Side-chain swaps in a nanobody against acetyl-CoA acetyltransferase

A site built largely from strands poses a mixed chemical problem: its greasy side chains need cover, while its backbone groups and charges need polar partners if they are to give up water. Here a nanobody faced such a site on acetyl-CoA acetyltransferase from Bacillales. All structures and changes in binding were computed, and none was measured.

The target sequence: MGIQAGMQQRVLYQADNQYVQNLKSVRHHLHNVCRQHVNQLVQVQTMDGQIVTGRILGCDRGLFYLGVQQHGGQRAFFGSSDEAILTLVLYELLVITLLYT

The starting nanobody: QLQLVESGGGLVQAGGSMRLSCAASGTIENYVMGWHRQAPGKQRELVARIIPRFPTYDDSVKGRFTISRDNTKNTVYLQMNSLKVEDTAVYYCAARLVRPGRPDSDGPEYWGQGTQVTVSS

Folding the sequences together gives this model.
């Protein structure tokens, strides 16, 4: 029975504990917003300046899913639906505004 | 490259039920999975999609069909209830990788070979 060499480890980054708690709180809050407003029309603004309007489809594992209408463009070859799925990174969301009609 | 294999099709009486399965050759956790169908002489049409865990349905099947997935088995299901003669078609499993930043307007990237569903009166 041979002895195998162990793998050495060096931590390159470790998030601050308070920062981690804040992220968990934001994640929880955004998941609740998503669940409470599924199928509702919203406008979303992101950190990189993206502004998009669509209906909330859900959020999961740090991703936020919007159904967006395709206008004047090509329809999907295989479907009758004009709604495309736009996936956004949940932690990059700055503002989610409920749109009343 | 992701390979998809459908199973579970066949002949069923109108009003009946059937479950289709789609086995994937790899991990499907980060894919939008879907079912499409093509009846003779018609274009292939979207039936249902599931965004990792959030299903959407074509209006013609809403309330009758349920899409689901089991990521541990890399399998997607389509439960079809209250079947009608007009549901007769070849049913195809489809997949597209989730990519943040752009709408998925180009449609599926991977397709199965299809499974025939025939609904008789």

Numbering runs sequentially along each chain and follows no antibody scheme. Of the binder's three loops, CDR1 formed a salt bridge with target R61, CDR2 lay around target D60 and Y65, and CDR3 made backbone hydrogen bonds with target I85 and T87. Each variant was built from the best design so far, called the parent sequence, and swap positions always refer to the binder.

The first variant changed V to L at position 98, P to L at position 103 and G to S at position 107, all in CDR3. V98 had rested on target T87 and P103 on target V68 and L86, while G107 had no steady partner. This binder was predicted to bind more weakly than the parent sequence. It could not be placed reliably, so contacts offered no explanation.

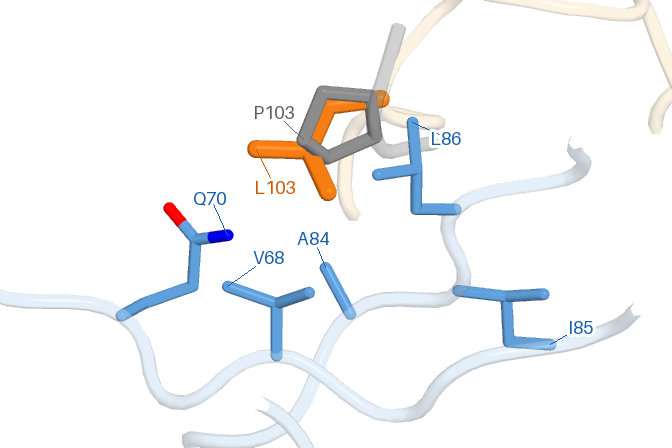
P to L at position 103, with the old side chain gray, the new one orange, and target residues including V68 and L86 blue. Only one of the repeated predictions is pictured each time, with dashes for its possible hydrogen bonds; the text counts only contacts that most of the models share.

Next came R to Y at position 102 and P to E at position 108. R102 had grazed target I85 and L86, and P108 target F78. Predicted affinity fell. No dependable arrangement of the complex emerged, and neither swap could be blamed alone.

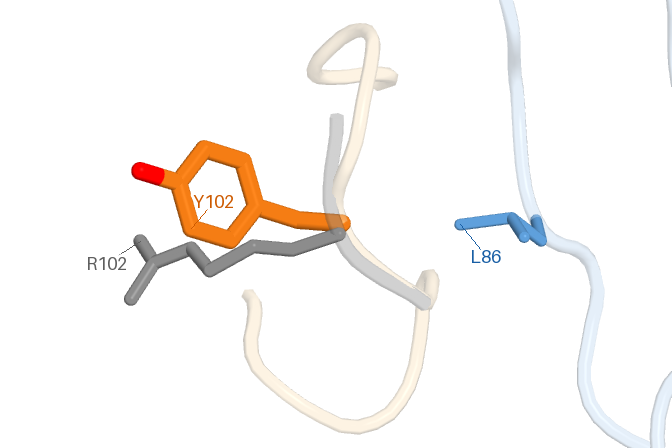
R to Y at position 102, beside target L86.

Another variant combined P to S at position 52, V to L at position 98 and R to K at position 102. P52, in CDR2, had lain against target Y65, V98 against target T87, and R102 loosely by target I85 and L86. The swaps yielded a binder expected to grip far more firmly, and it became the parent sequence. S52 kept the packing and added a hydrogen bond to target D60, while L98 and K102 met the same partners as before. A hydroxyl can donate to a carboxylate as proline cannot, making serine a plausible contributor, though its effect was not isolated.

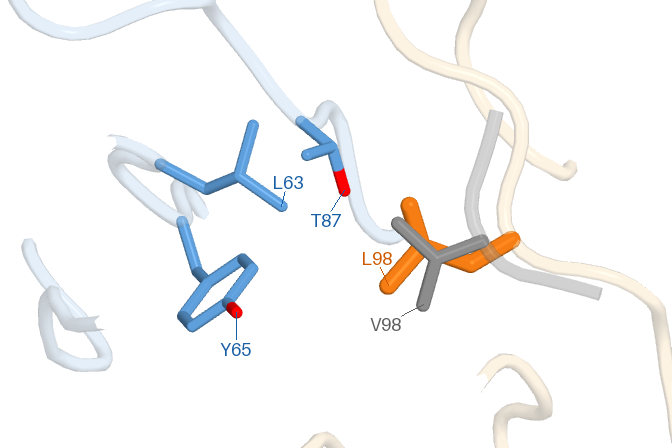
V to L at position 98, near target L63, Y65 and T87.

A single CDR2 swap, I to Y at position 51, replaced a residue nestled against target Y65 and I85. With it applied, modelled binding weakened. Y51 also reached target L57, but binder V32 lost target I85 and binder R49 lost its salt bridge to target E83. The ring was probably too bulky to fit without disturbing its neighbours.

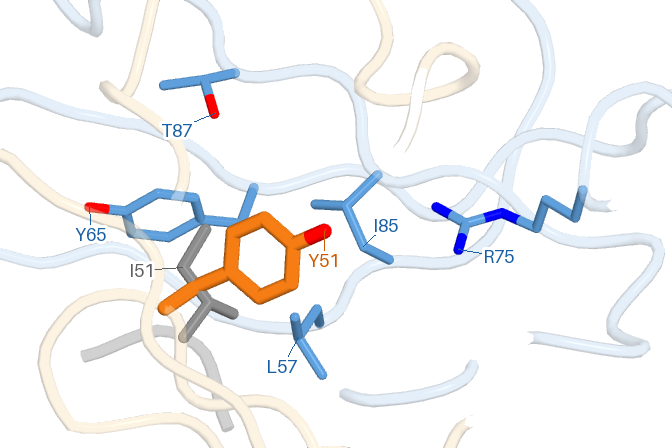
I to Y at position 51, among target L57, Y65 and I85.

The next variant carried S to T at position 52, P to V at position 100 and D to W at position 104. S52 had engaged target D60 and Y65, P100 had touched target T87, and D104 had held target I85 through packing and hydrogen bonds. Swapping these in left a far weaker predicted binder, with no trustworthy placement. Losing the aspartate's bond to the target backbone may have mattered, but the causes could not be separated.

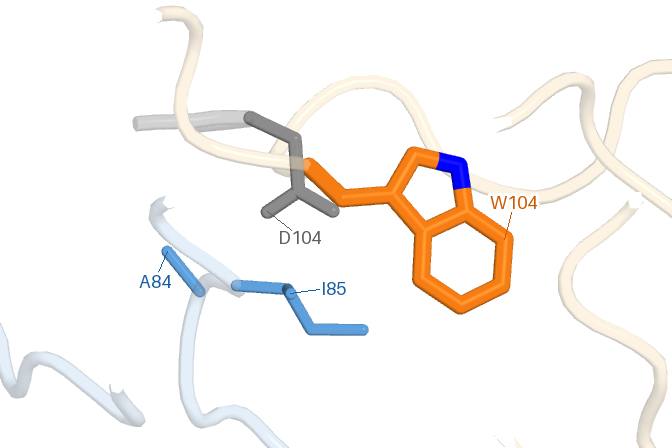
D to W at position 104, by target A84 and I85.

In CDR2, T to Q at position 56 lengthened a residue that had skimmed target R55, L57 and E83. Against the parent sequence, binding was predicted to be about unchanged, and the swap was not kept. Q56 packed against target L57 and hydrogen-bonded to target E83, but the binder shifted and its R49 lost the salt bridge to that glutamate. Gain and loss may have cancelled.

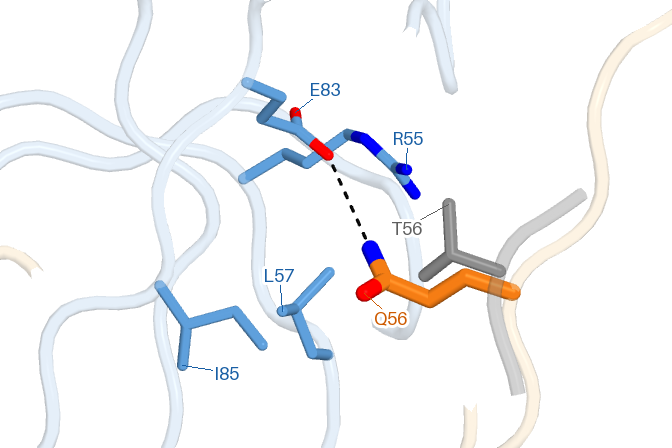
T to Q at position 56, near target R55, L57 and E83.

E to I at position 109 altered a CDR3 residue with no lasting target contact. This binder was predicted to bind more strongly and became the parent sequence. I109 had no steady partner either, although binder L98 moved from target T87 to I85. The contacts did not explain the gain, which might have come from loop shape or the removal of a negative charge.

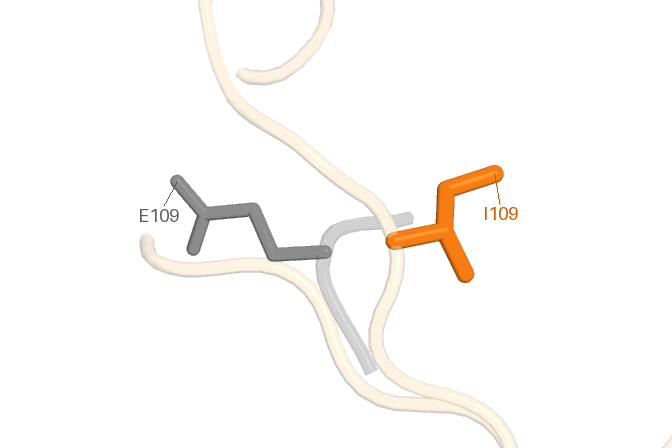
E to I at position 109, with no target residue close enough to draw.

I to V at position 51 was then paired with K to H at position 102. I51 had sat against target Y65 and I85, and K102 had brushed target I85, L86 and T87. Computed affinity stayed about level, so the parent sequence stood. Both replacements kept those contacts, suggesting that valine preserved the packing that mattered.

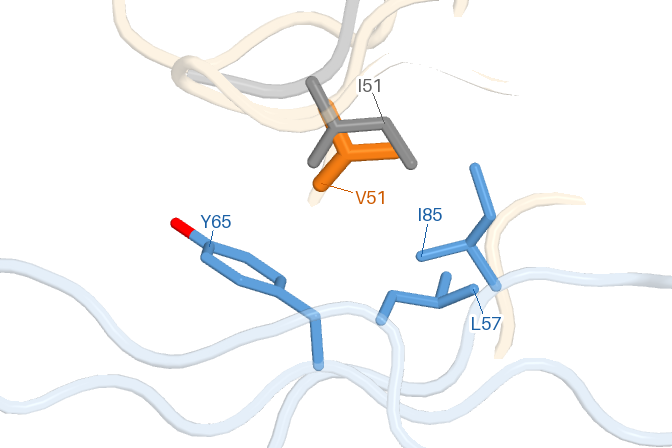
I to V at position 51, facing target L57, Y65 and I85.

S to F at position 105 enlarged a CDR3 residue in faint contact with target Q70 and A84. It yielded a binder expected to grip less firmly. F105 packed against target Q70, Q74 and A84, so added contact was not enough. Perhaps the ring covered polar glutamines without offering them hydrogen bonds.

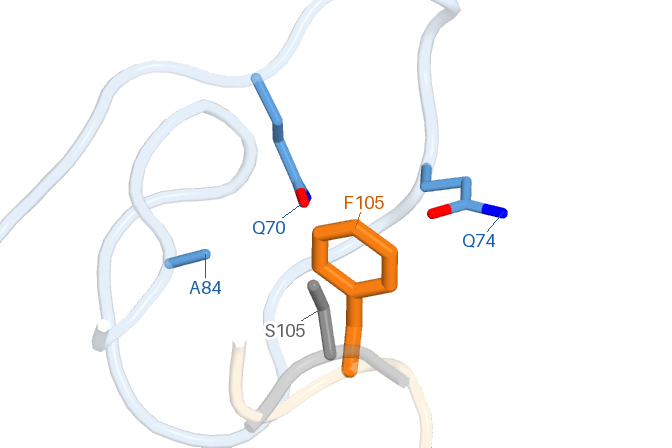
S to F at position 105, beside target Q70, Q74 and A84.

I to V at position 51 was also tried alone, trimming the side chain that met target Y65 and I85. Modelled binding persisted essentially unchanged, and isoleucine stayed. V51 reached both partners, so the extra methyl group appeared dispensable.

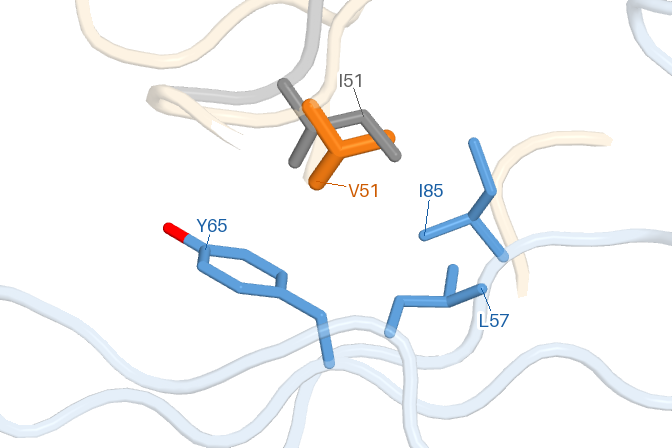
I to V at position 51, with target L57, Y65 and I85.

Two CDR3 swaps followed, L to V at position 98 and D to E at position 104. L98 had covered target Y65 and I85, and D104 had bonded to the backbone of target I85. Swapping them in left a weaker predicted binder. E104 kept the hydrogen bonds and added target F78 and A84, whereas V98 reached only target T87. Lost hydrophobic cover was one possible cause, and strain from the longer acid another.

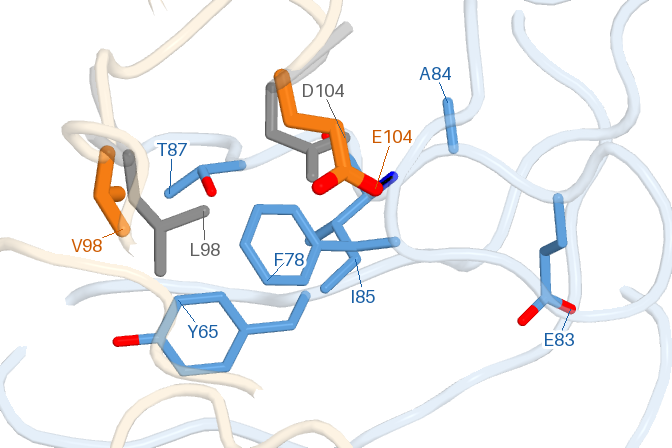
D to E at position 104 and L to V at position 98, around target Y65, F78, I85 and T87.

Another variant brought together V to I at position 32 in CDR1, S to P at position 52 and K to Y at position 102. V32 had touched target I85, S52 had engaged target D60 and Y65, and K102 had skimmed target I85 through T87. Against the parent sequence, this was predicted to be a far poorer binder. I32 met target F78 instead, Y102 remained peripheral, and P52 kept target Y65 but lacked the bond to target D60. This again pointed to serine's hydroxyl, without clearing the other swaps.

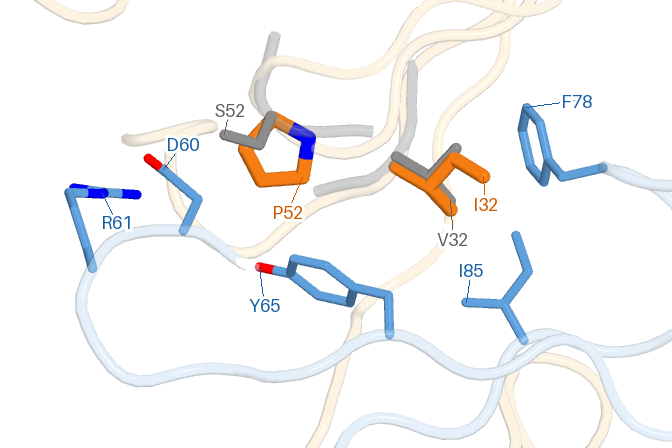
S to P at position 52 and V to I at position 32, with target D60, Y65, F78 and I85.

R to D at position 53 reversed a CDR2 charge that had formed a salt bridge with target D60. This binder was predicted to bind about as strongly as the parent sequence, which was retained. D53 only grazed target R35, while binder N30 gained a hydrogen bond to target R61 and binder S52 settled against target D60. These adjustments may have offset the lost ion pair.

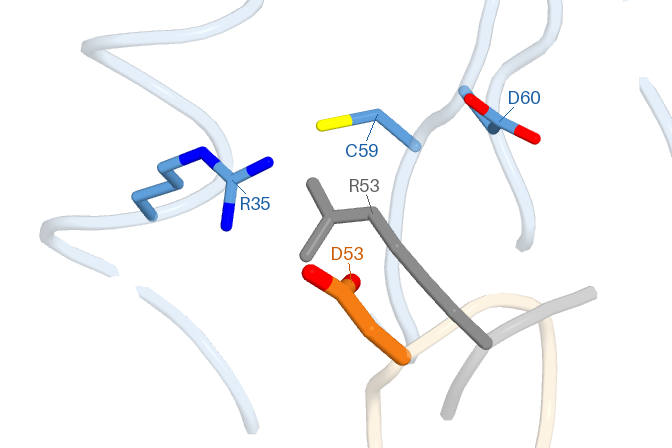
R to D at position 53, near target R35, C59 and D60.

Next were E to D at position 29, L to H at position 98 and P to L at position 103. E29, in CDR1, had paired with target R61, L98 had covered target Y65 and I85, and P103 had lightly met target A84 through L86. Predicted affinity stayed about level, and nothing was carried forward. D29 lost the salt bridge and H98 kept only target Y65, but L103 packed against target V68 and L86, possibly compensating.

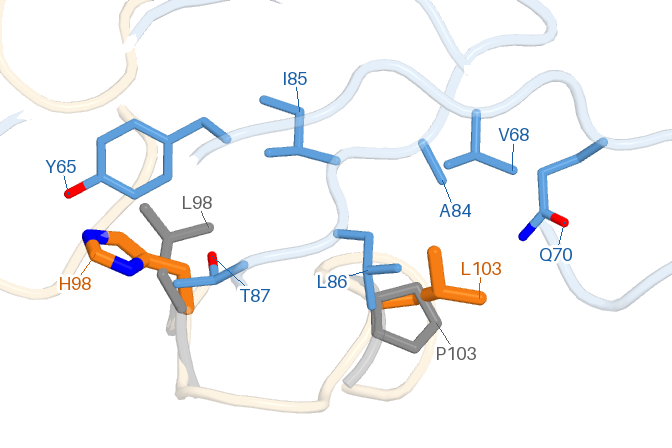
P to L at position 103 and L to H at position 98, among target Y65, V68, I85 and L86.

T to Q at position 56 was then combined with P to L at position 103. T56 had no steady partner in this parent sequence, and P103 had brushed target A84 through L86. The pair yielded a binder expected to grip more firmly, and both swaps were kept. Q56 only skimmed target L57 and E83, while L103 lay against target V68 and L86 and binder K102 gained a backbone hydrogen bond to target T87. Leucine plausibly suited that greasy patch, though it was never tested alone and had appeared earlier in variants that brought no gain.

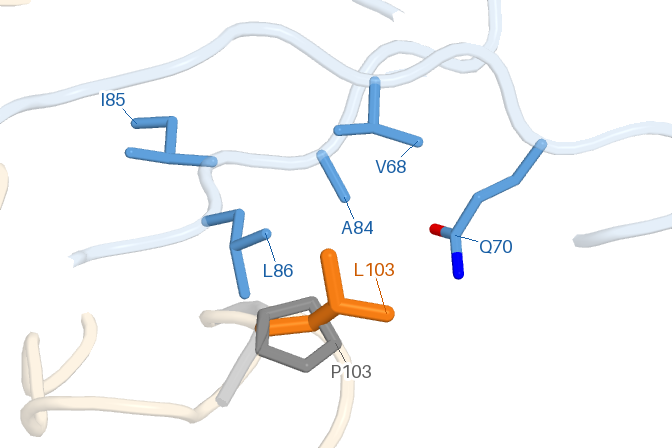
P to L at position 103, beside target V68, I85 and L86.

On this parent sequence, I to V at position 51 shortened a residue touching target L57, Y65 and I85. Modelled binding held about steady, and the swap was not adopted. V51 let go of target L57 but kept the other two, which were probably the more important partners.

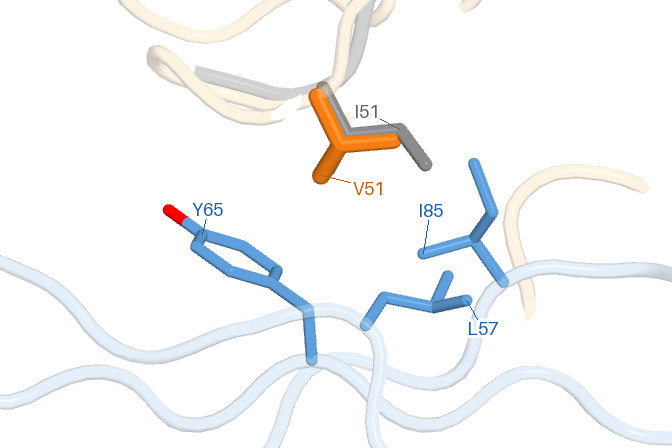
I to V at position 51, next to target L57, Y65 and I85.

Q to T at position 56 came with P to I at position 100. Q56 had grazed target L57 and E83, and P100 target L63, T87 and V89. Swapping these in left a predicted binder of about equal strength, so the parent sequence remained. T56 met target F78 and I100 packed against target L63 and V89, but binder K102 lost its backbone bond to target T87, perhaps cancelling the added packing.

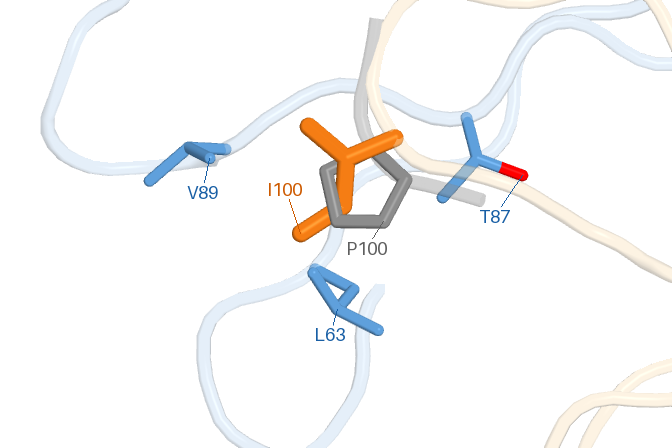
P to I at position 100, near target L63, T87 and V89.

The best design overall carried S52, Q56, L98, K102, L103 and I109. It was predicted to bind far better than the starting nanobody, and its interface was modelled with confidence.

Its sequence: QLQLVESGGGLVQAGGSMRLSCAASGTIENYVMGWHRQAPGKQRELVARIISRFPQYDDSVKGRFTISRDNTKNTVYLQMNSLKVEDTAVYYCAARLLRPGKLDSDGPIYWGQGTQVTVSS

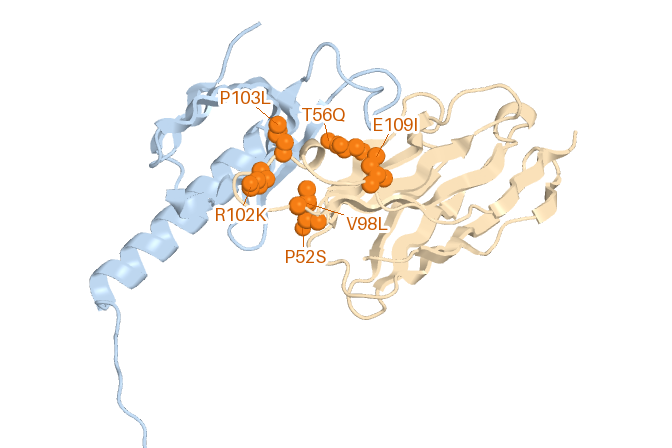
The whole final complex, with the target pale blue, the binder pale orange and side chains that differ from the start as orange spheres.

The predictions favored a binder that covered target Y65 and I85 with moderate-sized hydrophobic side chains: V32, isoleucine or valine at position 51, and L98. They also favored designs with S52 donating a hydrogen bond to target D60 and L103 resting on target V68 and L86, although the swaps at positions 52, 98 and 103 always came in company. Isoleucine was preferred to glutamate at position 109 despite making no steady contact.

Binder G101, K102 and D104 fastened CDR3 to the backbone of target T87 and I85, binder F54 covered target G58 through D60, and binder R49 paired with target E83. Framework residues H36, Q43 and L46 met the target loop bearing R75, F77 and F78. The salt bridge from binder R53 appeared replaceable. The predictions argued against aromatic bulk at positions 51 and 105 and, less directly, against proline at position 52 or a larger residue in place of D104.